Side-chain substitutions in a minibinder against the thioredoxin domain of rice TDX

The target was the thioredoxin domain of the TPR repeat-containing thioredoxin TDX from Oryza sativa subsp. japonica.

Target sequence: EKQRKHAEEVSAASAALKDGDVIAIHSSSELDTKLKAASSLSRLVVLYFTAAWCGPCRFIGPVCKSLAEKHRNVVFLKVDIDELNSVAYRWNVSSVPSFFFVRNGKEIDKVVGADKNGLERKVAQHGS

Starting binder sequence: GPSAEEAAWFRMLKRKIRELLAEREYEELAQTMDLLMRLGRRFGRERRARRFQREVARAVRAQ

The two are predicted to dock like this:
């Protein structure tokens, strides 16, 4: 029974995540669900904050998608700060784009701005 | 008017801008100010945000 319950939990966590792509988050509960799933699988989360008016996000967004495709073991989540103000406040977002590196629901690192090289370096660093 | 969370975010951004000003991190300050101004318009605090922006501009010029 313990092995069957664990297998069901791993399967449910895996089903909540989509490897190889950037998952758009549309509610606080959805974010919580994804973060919990990633923690259950001991996977790094890159939490990307963006906005429709963010010019530099047009550049870094495709970079983020490419990284998701390359680092399939890393969970990439995207939050529009205008859609989810409370989430943006909870994470102390002060500008966009911002990328939070998250393990077990806690920030372990951050990249502020459209810093392609910094983002790539930290994904490689924390994603292994 | 803004919710309690929105008001707290607005206050946090002002604090961050003051920190960036002291550190002379002007590029990040401008980005954070842009967010503050957009939230000011959204939360009905545009005049307050504009006043703060002018205060910061004066402080930058004084450095």
């Amino acid at each position: 029974e313990k092995q069957r319950k664990h297998a069901e939990e791993v399967s449910a966590a895996s089903a909540a995540l989509k490897d190889g792509d950037v998952i758009a988050i549309h509610s606080s509960s959805e974010l919580d669900t994804k973060l919990k799933a990633a923690s259950s699988l001991s996977r790094l989360v890159v939490l990307y904050f963006t906005a429709a008016w963010c010019g530099p996000c047009r550049f870094i967004g495709p970079v983020c998608k490419s990284l998701a495709e390359k680092h399939r073991n890393v969970v990439f989540l995207k939050v529009d700060i205008d859609e989810l103000n409370s989430v943006a406040y909870r994470w102390n977002v002060s500008s966009v784009p911002s990328f939070f590196f998250v393990r077990n629901g806690k920030e372990i690192d951050k990249v502020v701005g459209a810093d392609k090289n910094g983002l790539e370096r930290k994904v490689a660093q924390h994603g292994s | 008017g803004p919710s309690a969370e929105e008001a707290a975010w607005f206050r946090m951004l002002k604090r961050k801008i003051r920190e960036l000003l002291a550190e002379r991190e002007y590029e990040e300050l401008a980005q954070t100010m842009d967010l503050l101004m957009r939230l000011g318009r959204r939360f009905g605090r545009e005049r307050r945000a504009r006043r703060f922006q002018r205060e910061v501009a004066r402080a930058v010029r004084a450095q």

All structures and effects on binding described here were computed, and none has been checked by experiment.

The first mutant, Q31M in helix 2 of the binder, outperformed the starting sequence in silico. Gln31 had only grazed target Ser94 and Ser95, whereas methionine packed against target Ser95 and Gly113, and binder Glu28 gained a contact with target Val112. A flexible, nonpolar side chain probably settled against these loops more readily than an amide that needs hydrogen-bond partners. Q31M was carried forward into the parent sequence, the best design so far.

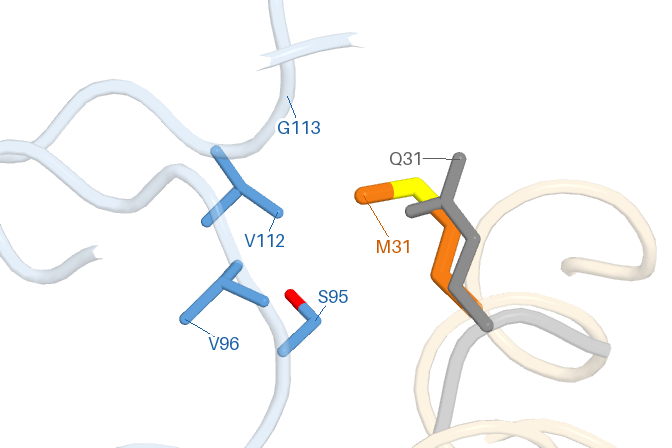
Q31M is shown near target Ser95, Val112 and Gly113, with the old side chain in gray, the new one in orange and target residues in blue. Throughout, dashed lines are the polar contacts of just the one model drawn; the text goes by what most predictions agree on, which may be fewer bonds.

With T32K, at the next position of helix 2, predicted affinity fell sharply. Thr32 had packed against target Ser94 and hydrogen-bonded to its backbone, but the lysine mutant could not be placed on the target with confidence. A long, charged side chain seemed a poor replacement for a small hydroxyl-bearing one so close to the target's main chain.

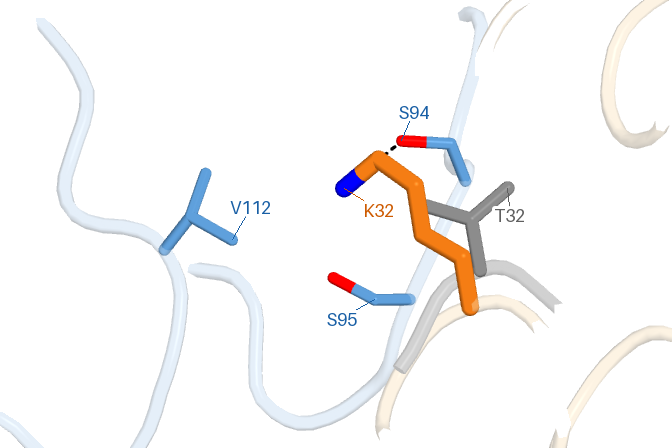
T32K is shown with target Ser94, Ser95 and Val112.

The substitution W9Y, in helix 1, raised predicted affinity. Trp9 had lain against target Ile81, Asn85, Ala88 and Tyr89 and formed a hydrogen bond to the backbone of target Val93. Tyrosine kept that bond and the packing with Ala88 and Tyr89 while giving up the other two contacts, and binder Phe43 now met target Asn85. The smaller ring may have let the binder seat itself better while still supplying a polar group. W9Y joined Q31M in the parent sequence.

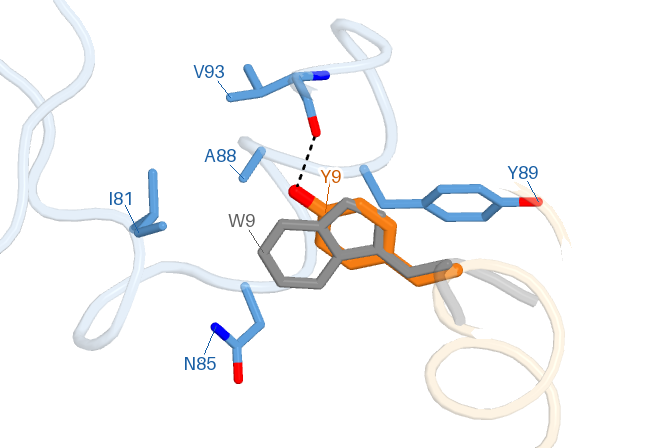
W9Y is shown among target Ile81, Asn85, Ala88, Tyr89 and Val93.

L13K, one turn farther along helix 1, underperformed the parent sequence by a wide margin in silico. Leu13 had rested against target Ser94, and no reliable binding arrangement emerged for the mutant. The likely cost was placing a charge where a nonpolar side chain had been partly shielded from water.

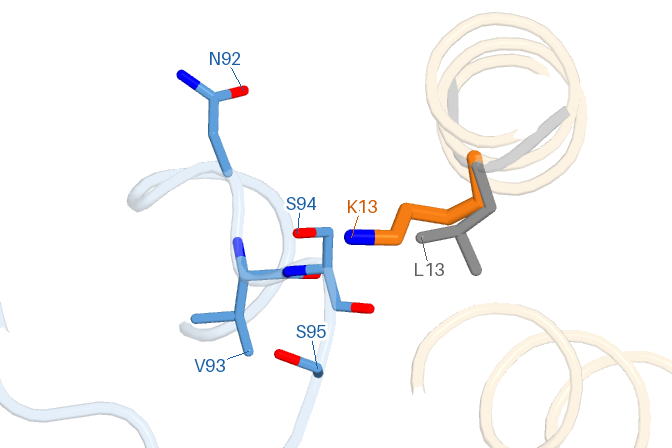
L13K is overlaid on the pose of the parent sequence, beside target Asn92, Val93, Ser94 and Ser95.

R38E, in helix 2, left predicted affinity about the same. Glutamate packed against target Trp53 as arginine had, although it brought a negative charge close to target Asp82. That the charge could be reversed suggested that arginine's positive charge contributed little here. The parent sequence kept Arg38.

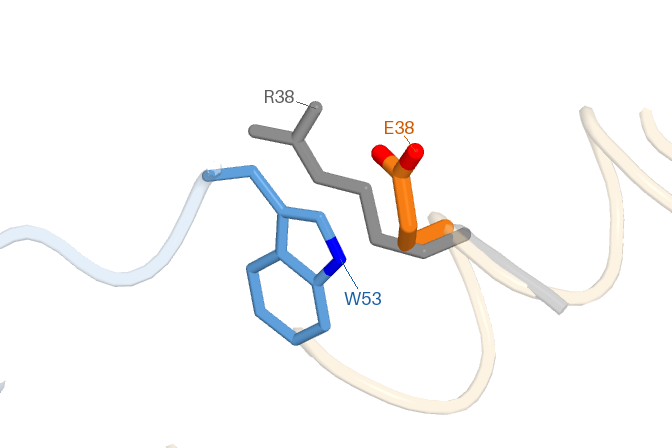
R38E is shown next to target Trp53.

Predicted affinity dropped steeply with R42H, also in helix 2. Arg42 had packed against target Asp82 and donated a hydrogen bond to its backbone, while histidine made only glancing contact with target Asp82 and Asn85. Histidine was probably too short to make the bond and, being mostly neutral, less suited to an acidic neighbor.

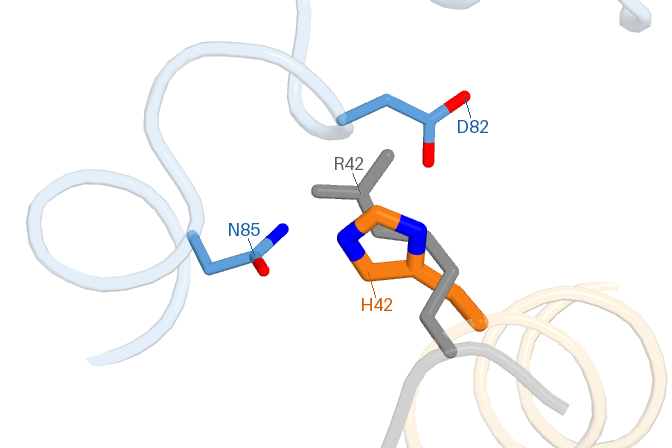
R42H is shown with target Asp82 and Asn85.

The T32H mutant fell far below the parent sequence in predicted affinity. As with lysine, there was no dependable model of the complex in which to look for a replacement for threonine's bond to the backbone of target Ser94. Since histidine is largely uncharged, size and hydrogen-bond geometry explained the two results better than charge did.

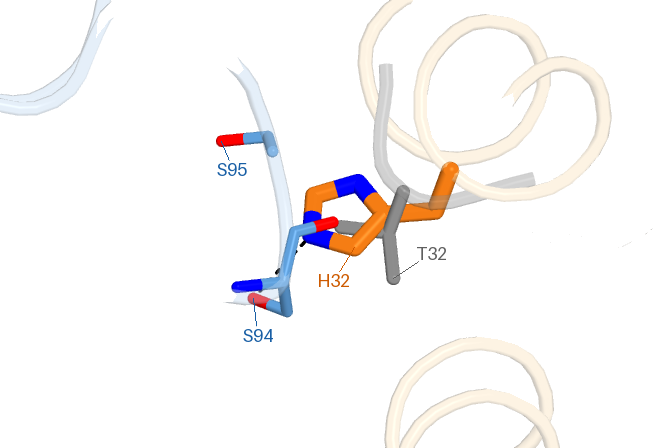
T32H is shown beside target Ser94 and Ser95.

Y9L, in helix 1, underperformed heavily in silico. Tyr9 had combined packing against target Ala88 and Tyr89 with a hydrogen bond to the backbone of target Val93, and with leucine the binder's placement became uncertain. Leucine has neither the aromatic ring nor the hydrogen-bond donor that tyrosine and tryptophan share, so either loss, or both, could have been responsible.

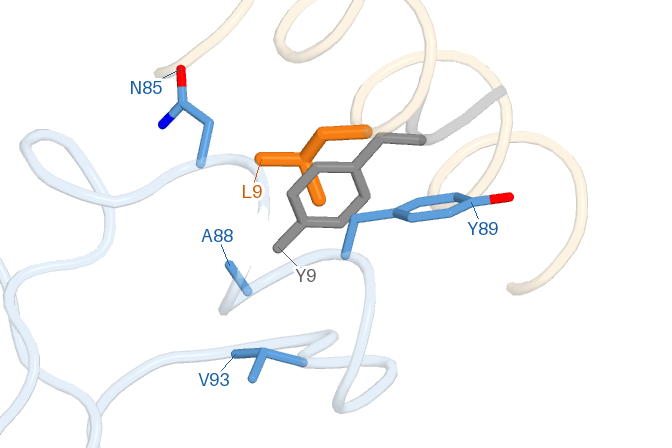
Y9L is shown with target Asn85, Ala88, Tyr89 and Val93.

L35I, in helix 2, lowered predicted affinity. Leu35 had packed against target Trp53 and Ser94. Isoleucine kept both contacts and added target Ile81 and Ser95, while binder Met31 and Asp34 also came against target Trp53. The contacts therefore did not explain the result. Isoleucine branches next to the backbone, which may have suited the helix or the local fit less well.

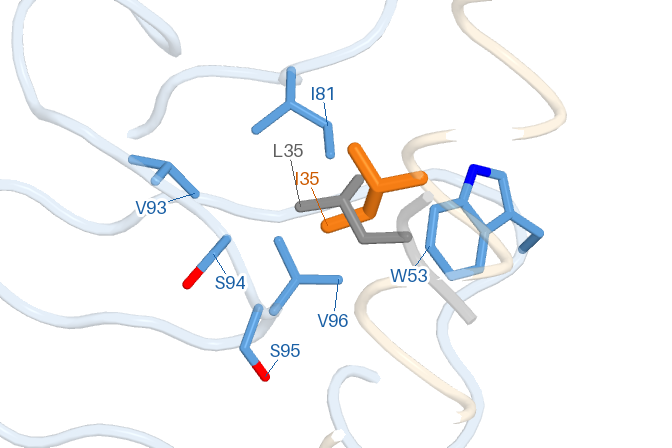
L35I is shown among target Trp53, Ile81, Ser94 and Ser95.

A large fall in predicted affinity followed L39A, a turn farther along helix 2. Leu39 had only brushed target Asp82 and Asn85, and alanine made no consistent contact with the target. So small a change at the interface hardly accounted for the effect. Leucine may instead have supported neighboring side chains or the packing of the binder's own helices.

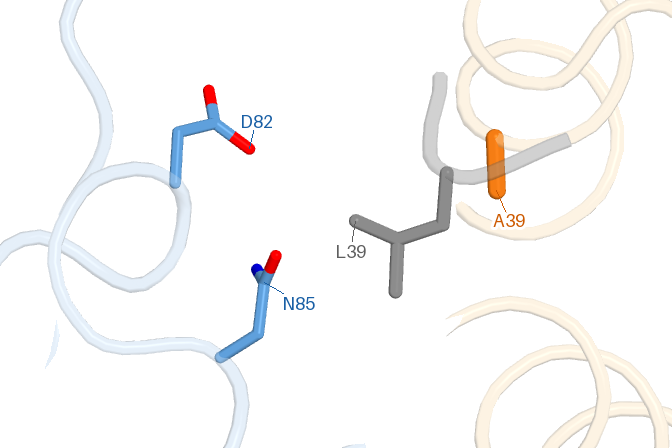
L39A is shown near target Asp82 and Asn85.

The helix 1 mutant L13T underperformed the parent sequence in silico. Leucine's packing against target Ser94 disappeared, and threonine found no lasting contact in its place. The penalty was milder than for lysine, but both results were consistent with a need for a nonpolar side chain long enough to reach the target loop.

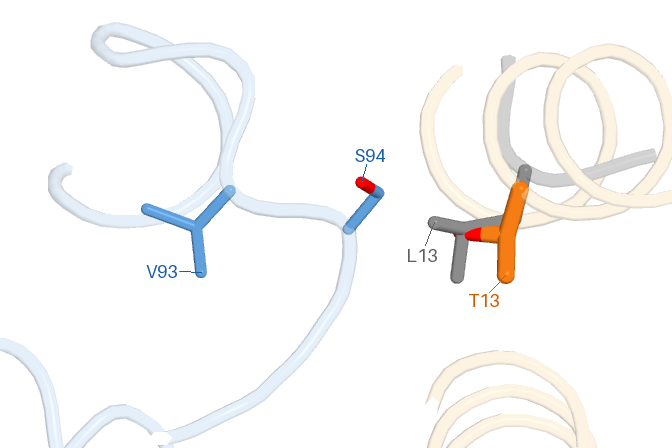
L13T is shown with target Val93 and Ser94.

With L35H, predicted affinity fell a long way. Leucine had fitted against target Trp53 and Ser94, whereas the histidine mutant yielded no trustworthy bound structure. A rigid, polar ring was presumably a poor match for a space that had accommodated an aliphatic side chain.

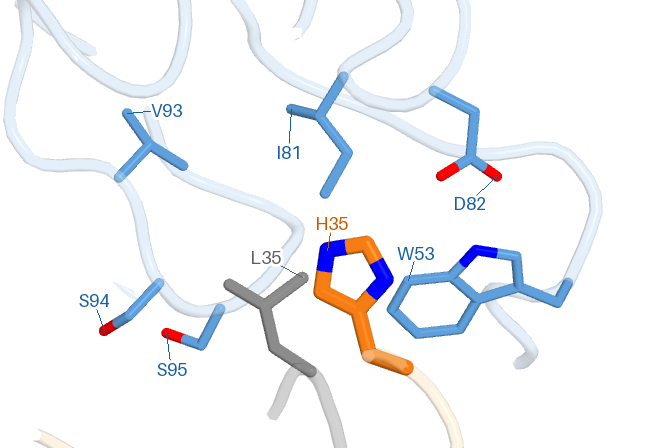
L35H is shown among target Trp53, Ile81, Asp82 and Ser94.

M12S, in helix 1, reduced predicted affinity. Met12 had stretched across target Tyr89 and Asn92, but serine scarcely reached Tyr89 and lost Asn92. The simplest reading was that shortening the side chain removed useful packing surface.

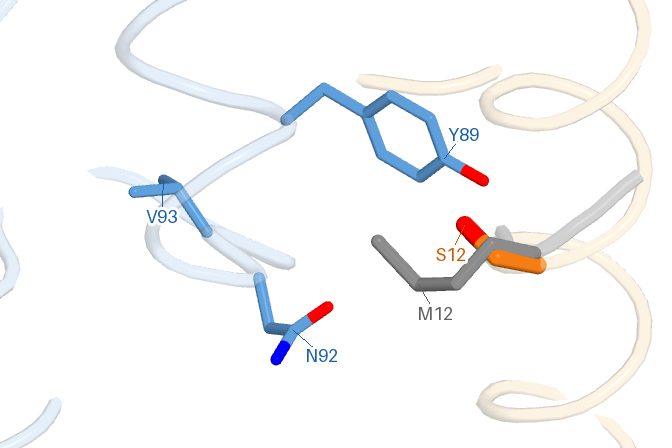
M12S is shown with target Tyr89, Asn92 and Val93.

Near the start of helix 1, E5P underperformed in silico. Glu5 had packed against target Ser86 and Tyr89, while proline retained only a faint contact with Tyr89, and binder Phe43 lost its contact with target Asn85. Besides having less reach, proline constrains the backbone and may have altered how this end of the helix met the target.

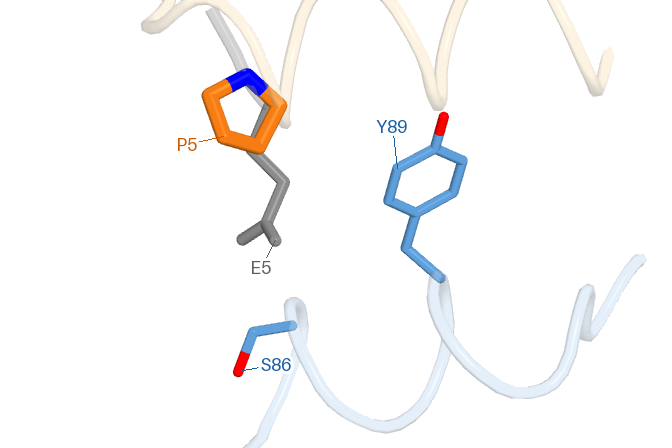
E5P is shown beside target Ser86 and Tyr89.

T32Q brought a steep decline in predicted affinity. Glutamine can form hydrogen bonds, yet the mutant had no well-defined position on the target, in contrast to the close approach of Thr32 to target Ser94. Lysine, histidine and glutamine are all larger than threonine, which suggested that this site needed a compact side chain with its polar group near the helix.

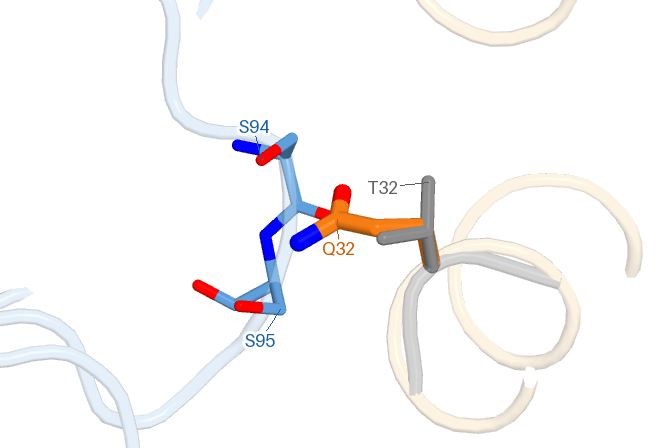
T32Q is overlaid on the pose of the parent sequence, next to target Ser94 and Ser95.

L35Y greatly underperformed the parent sequence in silico. Tyrosine kept leucine's contacts with target Trp53 and Ser94 and added target Ile81 and Val93. Elsewhere, however, binder Met31 lost target Ser95 and binder Phe43 lost target Asn85. The bulky ring may have propped the surfaces apart. Taken with isoleucine and histidine, it implied that shape mattered more at position 35 than how much of the target was touched.

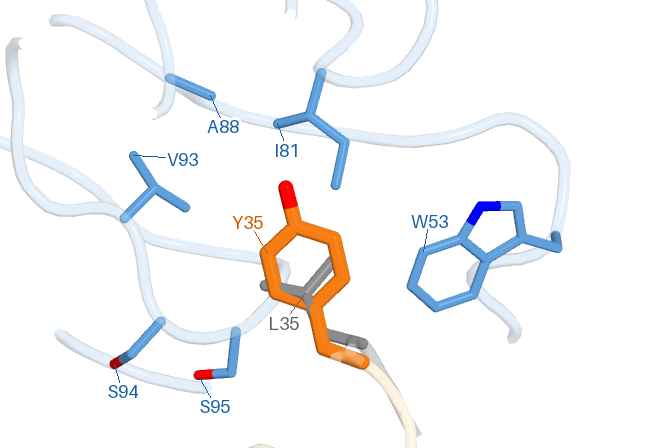
L35Y is shown among target Trp53, Ile81, Val93 and Ser94.

Predicted affinity rose with R38H in helix 2. Arg38 had simply packed against target Trp53, whereas histidine packed against and hydrogen-bonded to both Trp53 and Asp82 of the target. Binder Glu5 also gained a hydrogen bond to target Ser86. The compact imidazole ring, which can both donate and accept hydrogen bonds, apparently matched this pair of target residues in a way that neither arginine nor glutamate had. R38H was added to the parent sequence.

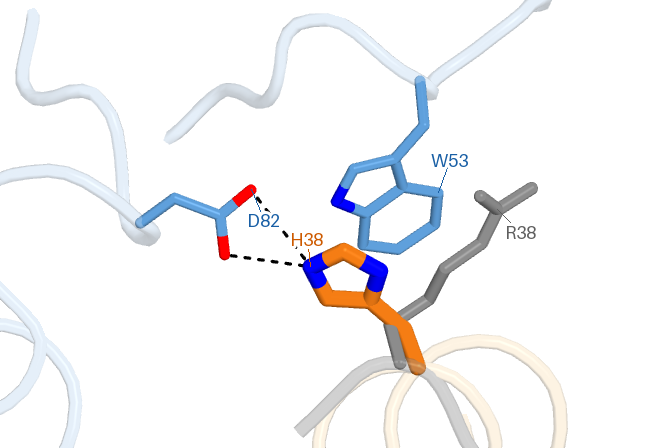
R38H is shown with target Trp53 and Asp82.

M12R, in helix 1, performed on a par with the new parent sequence in silico. Arginine preserved methionine's packing against target Tyr89 and Asn92 and added hydrogen bonds to Asn92 and to the backbone of Tyr89, while binder Tyr9 gained a contact with target Asn85. The new bonds may only have repaid the cost of drawing a charged group away from water. Together with serine, this pointed to length as the main requirement. Met12 was retained.

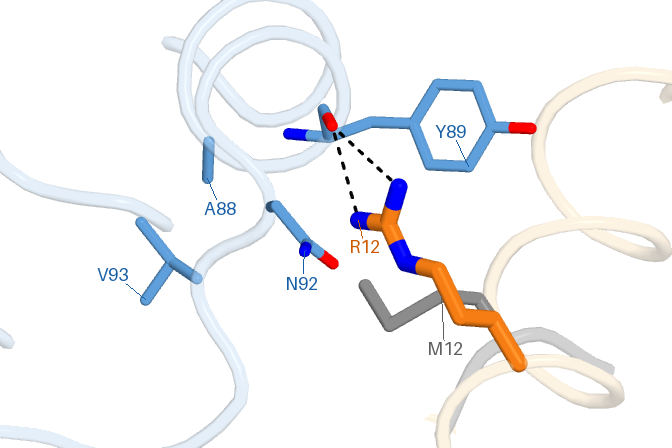
M12R is shown near target Ala88, Tyr89, Asn92 and Val93.

The helix 2 substitution D34I left predicted affinity essentially unchanged. Asp34 had been at the edge of contact with target Trp53, and isoleucine packed against that ring. The added nonpolar contact was perhaps too peripheral to matter, and the substitution was not carried forward.

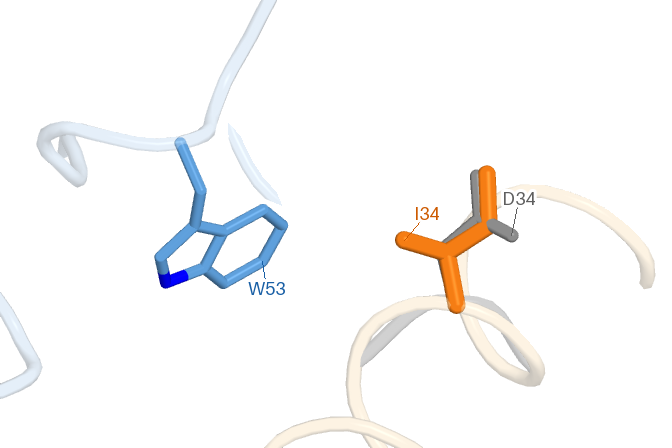
D34I is shown next to target Trp53.

The best design overall was W9Y/Q31M/R38H, which far outperformed the starting sequence in silico and had a confidently predicted interface.

Final binder sequence: GPSAEEAAYFRMLKRKIRELLAEREYEELAMTMDLLMHLGRRFGRERRARRFQREVARAVRAQ

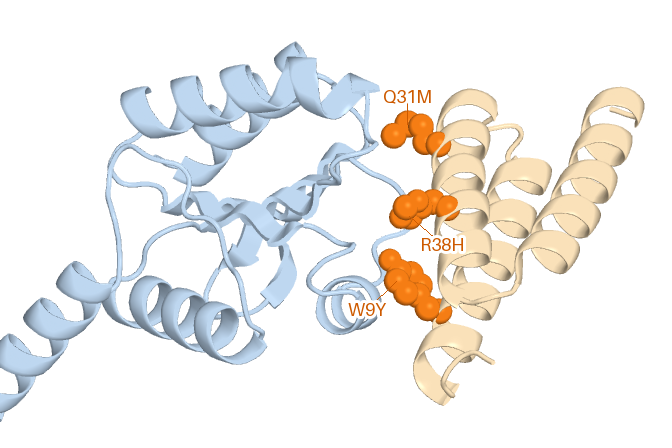
The whole final complex is shown with the target in pale blue, the binder in pale orange and the side chains of W9Y/Q31M/R38H as orange spheres.

Taken together, the predictions favored a binder that used two helices to engage the target loop from Asn92 to Ser95, along with the target's Tyr89, Trp53 and Asp82. On binder helix 1, position 9 called for an aromatic residue able to hydrogen-bond to the backbone of target Val93, with tyrosine preferred to tryptophan. Position 13 favored leucine against target Ser94, position 12 accepted a long side chain, methionine or arginine, across target Tyr89 and Asn92, and glutamate at position 5 reached target Ser86 and Tyr89.

On binder helix 2, the models favored methionine at position 31 against target Ser95 and Gly113, a small threonine at 32 bonded to the backbone of target Ser94, and leucine at 35 against target Trp53 and Ser94. Histidine at 38 linked target Trp53 and Asp82, and arginine at 42 engaged Asp82 through a backbone hydrogen bond and a salt bridge. Leucine at 39 mattered despite little direct contact.

The predictions argued against larger side chains at binder position 32, polar ones at 13, rings or branching next to the backbone at 35, leucine at 9, proline at 5, and shortening at 12, 39 or 42. Extra contacts alone did not reliably raise predicted affinity, and the substitutions that did raise it all left the hydrogen bonds to the target's backbone in place.